Target, a pterin-binding domain-containing protein (possibly one domain of it): MVTKALFVRLEAKPGKEQEVEDFLMGGLPLVEQEPATIAWFGLKIAPSVYGIFDAFPDDAGRKAHLSGKVAEALMAKAPELFAHSPEIMNIDVLAAKLPS

Starting binder, a nanobody numbered sequentially along its chain: QVQLQESGGGLVQAGGSLRLSCAASGSISGIYYTGWYRQAPGKEREQVAGIFWDGRTNYADSVKGRFTISRDNDTVYLQMNSLKPEDTAVYYCAAVEMSGGARWRLTFYWGQGTQVTVSS

The target site combines a helical stretch from Lys63 to Glu80, a loop at Ser85 and Pro86, and a strand from Glu87 to Asn90. Initially, the binder's CDR1 and CDR2 meet the helical part, CDR3 runs along the strand, and framework residues reach target Pro79 and Glu80. All structures and binding outcomes here come from computer prediction rather than measurement. Each candidate carries substitutions in the binder and is compared with the best design so far.

What happens with Y33K in CDR1 and F108H in CDR3?

Result: The candidate ranks worse. Tyr33 originally packs against target Met75 and Ala76, and Phe108 against Ala78, Pro79, Phe82 and Pro86. More polar side chains may suit these nonpolar surfaces poorly, but the new complex is too uncertain to interpret.

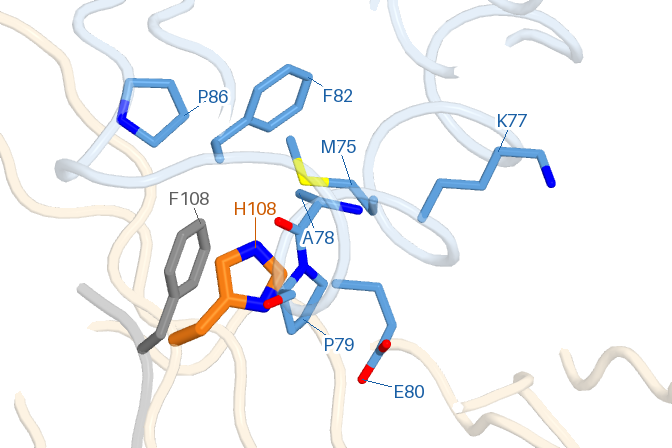
F108H near target Ala78, Pro79 and Phe82, with the old side chain gray, the new one orange and target residues blue. Throughout, dashed lines are the polar contacts of just the one model drawn; the text counts only contacts that most of the models share.

How does Y33I fare alongside F52N in CDR2?

Result: Predicted affinity decreases. Both aromatic rings lie against target Met75, with Phe52 also touching Glu72. Smaller replacements probably cover less of the helix, though no reliable pose emerges.

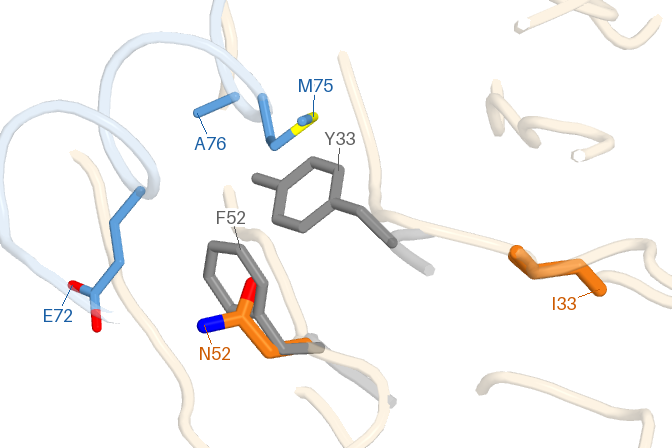
Y33I and F52N beside target Glu72, Met75 and Ala76.

What about A102I and F108L, both in CDR3?

Result: The pair is predicted to be deleterious. Ala102 originally forms a backbone hydrogen bond with target Asn90, and leucine keeps position 108 hydrophobic but removes its ring. Without a dependable pose, neither can be singled out.

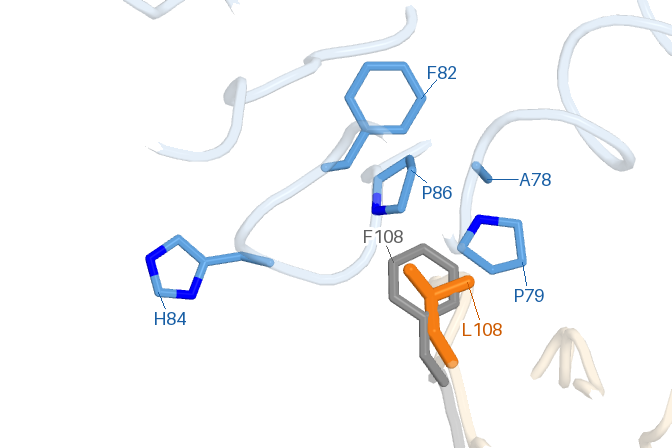
F108L near target Ala78, Pro79, Phe82 and Pro86.

What does F108E do alone?

Result: The binder is predicted to bind more weakly. Its placement is uncertain, but a carboxylate would likely pay a price for shedding water in the nonpolar patch that Phe108 occupies.

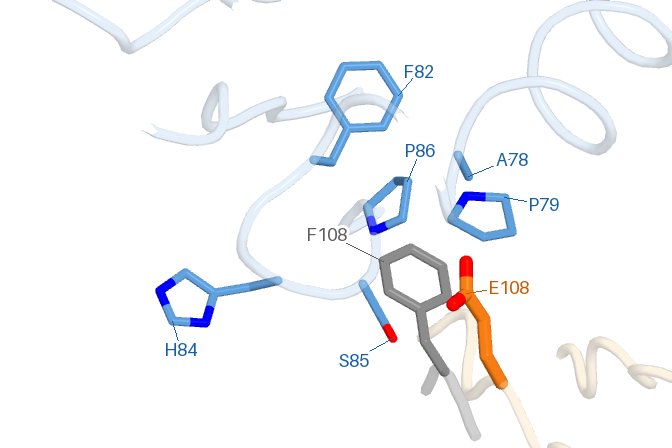
F108E near target Pro79, Phe82 and Pro86.

And F108R together with R105E?

Result: This candidate ranks worse, with no trustworthy pose. Arg105 only grazes target Pro86, whereas Phe108 is well packed. Losing the ring is a plausible cause, although the charge reversal at 105 may contribute.

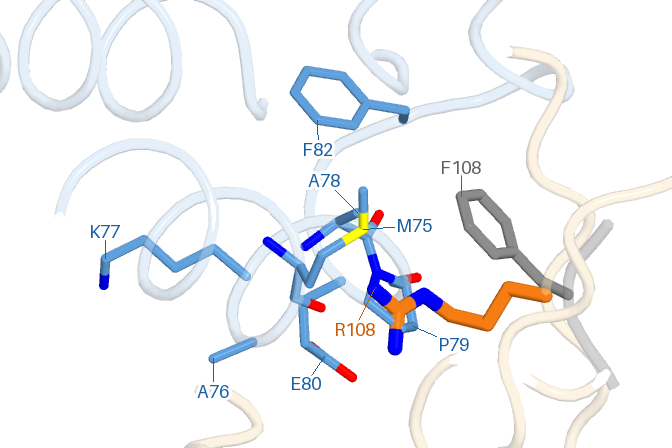
F108R near target Met75, Ala78, Pro79 and Phe82.

What follows from W104Y and L106N in CDR3?

Result: Predicted affinity increases greatly, making this the best design so far. The pose shifts. Position 104 loses its backbone hydrogen bond with target Ile88, and Asn106 merely brushes Ser85, whereas leucine packs on Met75, Pro86 and Ile88. Binder Tyr37 moves its hydrogen bond from the target's Ala76 backbone to that of Met75 and gains packing on Pro79, while binder Phe52 reaches target Ser67. The benefit may lie in this reseating, since the local losses do not explain it.

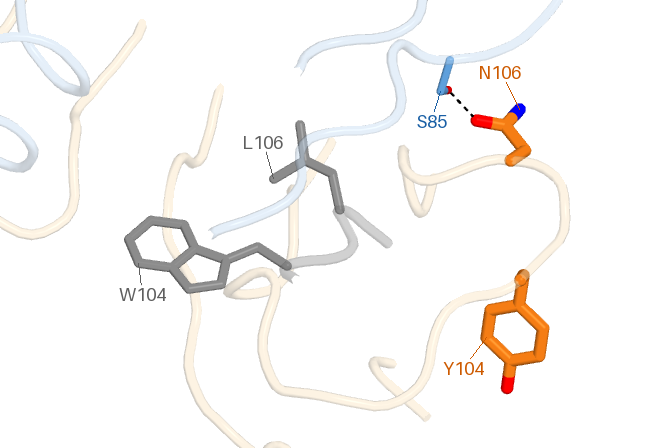
W104Y and L106N, shown with target Ser85.

How does that design respond to Y33F with N106L?

Result: It is predicted to bind more weakly. Phe33, lacking tyrosine's hydroxyl, keeps target Met75 and adds Ala76. Leu106 recovers its original contacts, but the gains at binder Tyr37 and Phe52 vanish, suggesting a return toward the starting pose.

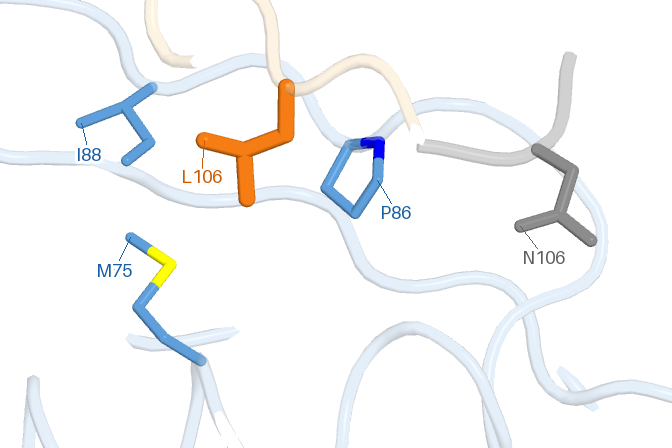
N106L beside target Met75, Pro86 and Ile88.

What is the effect of Y33M with T107Y?

Result: The combination is predicted to be severely damaging. It replaces the ring lying on target Met75 and the small CDR3 threonine that hydrogen-bonds to the target's Pro86 backbone. The complex cannot be modelled reliably, leaving the cause open.

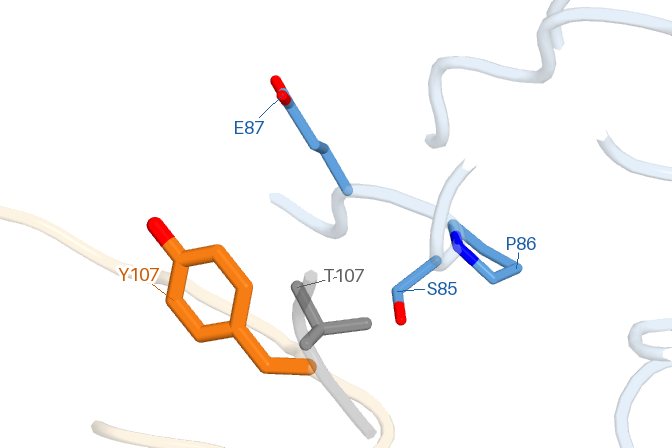
T107Y near target Ser85, Pro86 and Glu87.

What if the only substitution is T107I?

Result: It is predicted to be neutral and is not kept. Isoleucine, branched like threonine but without a hydroxyl, trades the hydrogen bond to target Pro86 for packing on Ser85. Binder Ser99 and Tyr104 gain contacts with target Asn90 and Met89, respectively, perhaps compensating.

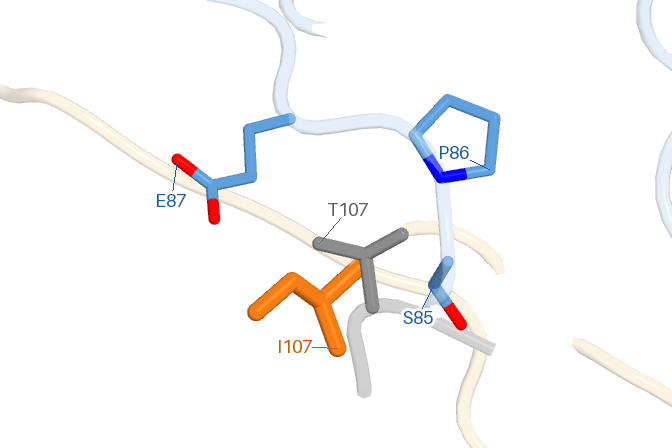
T107I near target Ser85, Pro86 and Glu87.

How does A102P affect the binder?

Result: It is predicted to be beneficial and is carried forward. Neither residue touches the target steadily in this pose, and binder Trp53 loses packing on target Leu66 and Ser67, so contacts offer no explanation. Proline may help by restricting the shape of CDR3.

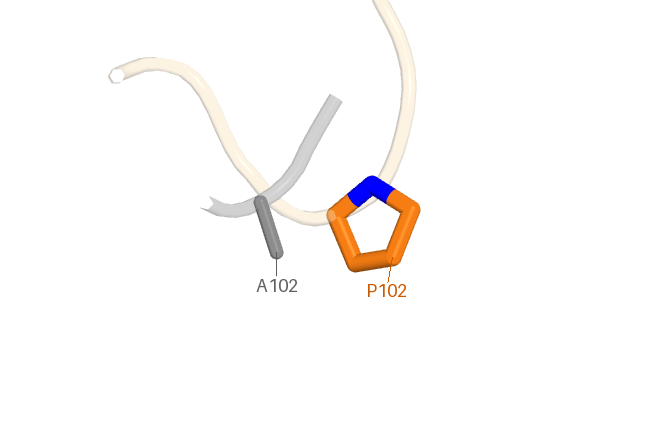
A102P, with no target residue close enough to be drawn.

What comes of F52N with S99D?

Result: Predicted affinity decreases sharply. Phe52 spans target Leu66, Ser67, Ala71 and Glu72, while asparagine retains only Ser67. Position 99 in CDR3 scarcely meets target Asn90 either way, so the lost packing is the likelier cause.

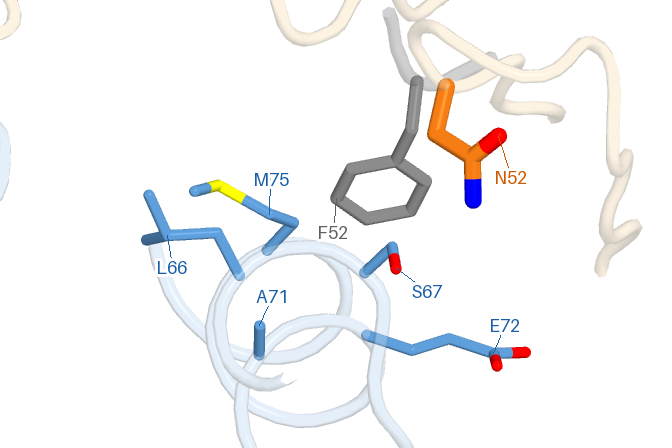
F52N near target Leu66, Ser67, Ala71 and Glu72.

How do Y32F and F108H fare together?

Result: The candidate ranks far worse. In CDR1, Phe32 preserves tyrosine's packing on target Leu66 and Met75. His108 gains a hydrogen bond to the target's Pro86 backbone but loses Met75, and binder Trp110 loses its bond to target Ser85. New polar contacts may not repay the lost hydrophobic one, though neither substitution is isolated.

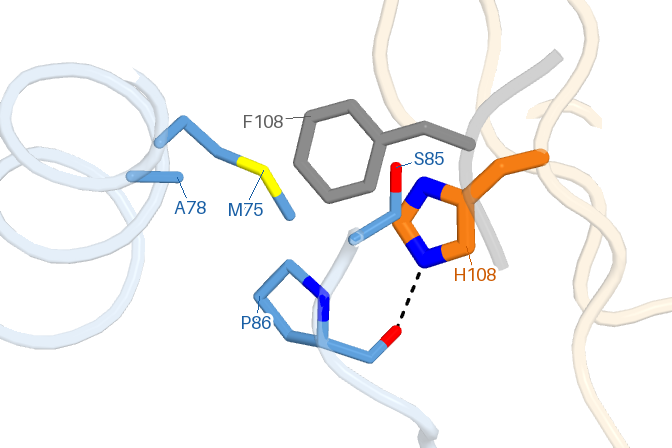
F108H near target Met75, Ser85 and Pro86.

What about I31Y with F52T?

Result: The binder is predicted to bind much more weakly. Position 31 in CDR1 makes no lasting target contact before or after. Thr52 keeps only target Ser67, and binder Thr107 and Trp110 lose hydrogen bonds to the target's loop. A small polar residue again seems unable to replace the ring.

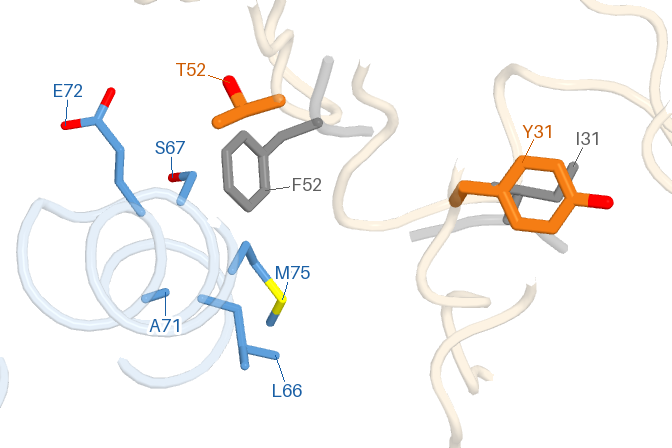
I31Y and F52T, shown with target Leu66, Ser67, Ala71 and Glu72.

What does N106L do by itself?

Result: Predicted affinity decreases. Asn106, by now sharing a backbone hydrogen bond with target Ile88, gives way to a leucine that bonds with Ser85 and Pro86 and packs on Met75, Pro86 and Ile88. The pose shifts, binder Tyr37 returns to target Ala76, and binder Tyr37 and Arg45 both leave target Pro79. Richer local contacts apparently come at a cost elsewhere.

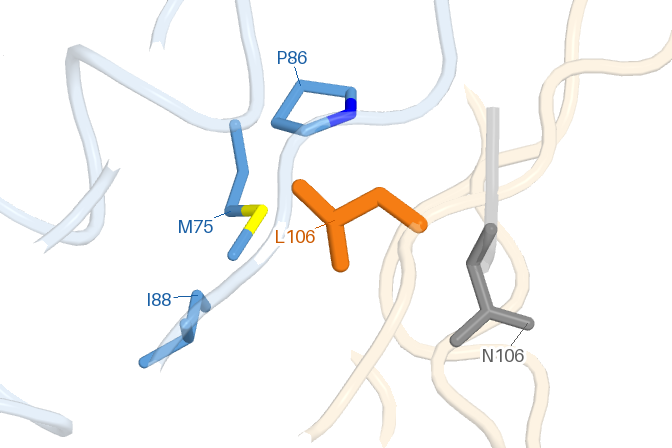
N106L beside target Met75, Pro86 and Ile88.

And N106L combined with R56K in CDR2?

Result: The candidate ranks far better and becomes the best design so far. Lys56 keeps arginine's hydrogen bond to target Ser67 and adds packing there. Leu106 exchanges asparagine's backbone bond to target Ile88 for one to Pro86 and packs on both. In the shifted pose, binder Trp53 regains target Leu66 and Ser67, and binder Arg103 meets target Met89. Since N106L alone ranks worse, R56K makes the difference here, perhaps because lysine's smaller tip lets CDR2 settle against the helix.

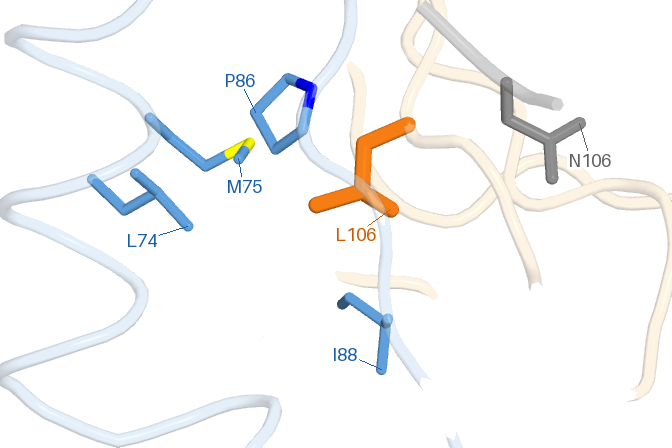
N106L beside target Leu74, Met75, Pro86 and Ile88.

How does CDR3 respond to G101D and T107D?

Result: The pair is predicted to be tolerated, without improvement, and is not kept. Position 101 still lacks a stable target contact, while Asp107 turns a glancing touch on target Ser85 into a hydrogen bond. Both charges may remain largely in water.

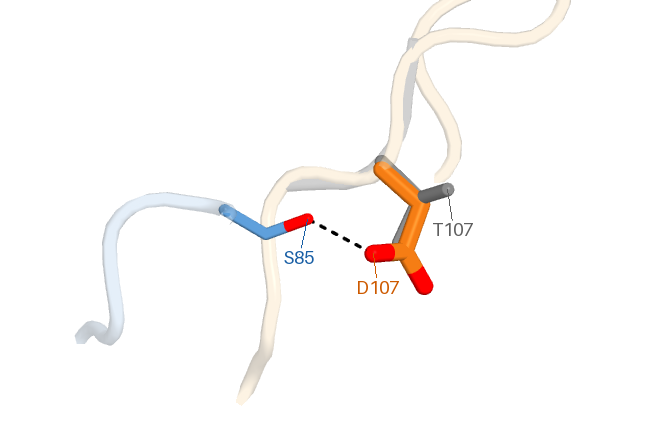
T107D beside target Ser85.

What happens with T57R and P102I?

Result: Predicted affinity is about unchanged, so neither is retained. In CDR2, Arg57 only skims target Glu72, as threonine does, forming no salt bridge. Unlike proline, Ile102 has a backbone NH, and it forms a backbone hydrogen bond with target Asn90. That bond may simply offset the lost rigidity.

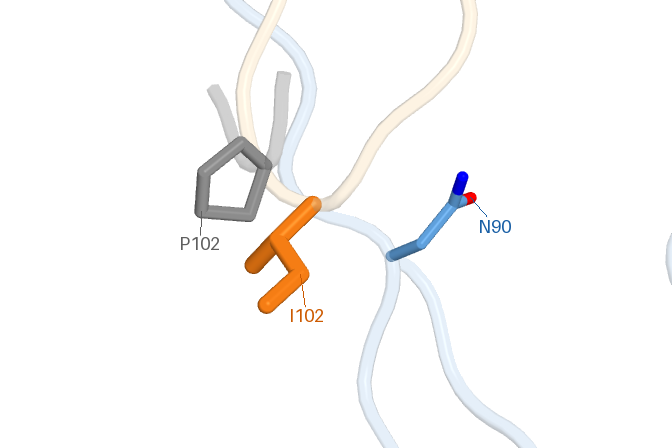
P102I beside target Asn90.

The best design overall carries R56K, A102P and W104Y, with the original Leu106 restored. It ranks far better than the start, and its interface is predicted with confidence.

Final sequence: QVQLQESGGGLVQAGGSLRLSCAASGSISGIYYTGWYRQAPGKEREQVAGIFWDGKTNYADSVKGRFTISRDNDTVYLQMNSLKPEDTAVYYCAAVEMSGGPRYRLTFYWGQGTQVTVSS

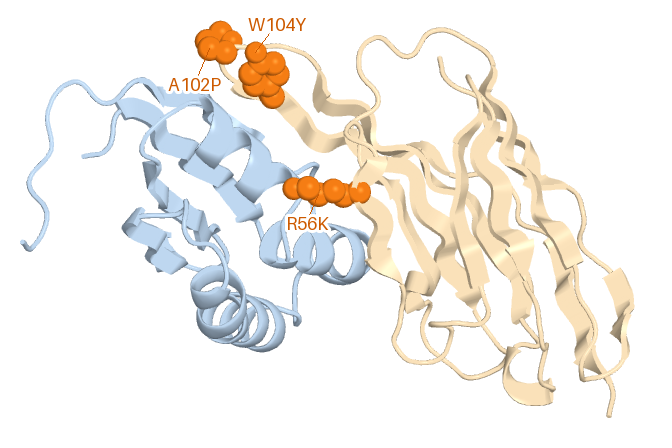
The final complex, with the target pale blue, the binder pale orange and side chains that differ from the start as orange spheres.

What does this target want from a binder?

The predictions favor hydrophobic cover around target Met75, supplied by binder Tyr32, Tyr33, Phe52, Val96 and Phe108, with Tyr37 hydrogen-bonding to its backbone. Near target Ser67, they favor packing from binder Trp53 and hydrogen bonds from Asp54 and Lys56. In CDR3, Tyr104 and Leu106 pair through their backbones with target Ile88 and Pro86, while Arg105 forms a salt bridge with target Glu87. Leucine at 106 depends on context: with Arg56, asparagine ranks better. Binder positions 57, 101, 102 and 107 appear more accommodating.

The predictions disfavor giving up Phe108, Phe52 or Tyr33, especially for polar or charged residues. Every candidate that replaces one ranks worse, although only F108E is tested alone. They also give little reward for an extra hydrogen bond at the margins, favoring substitutions that let the helix contacts and strand pairing fit together.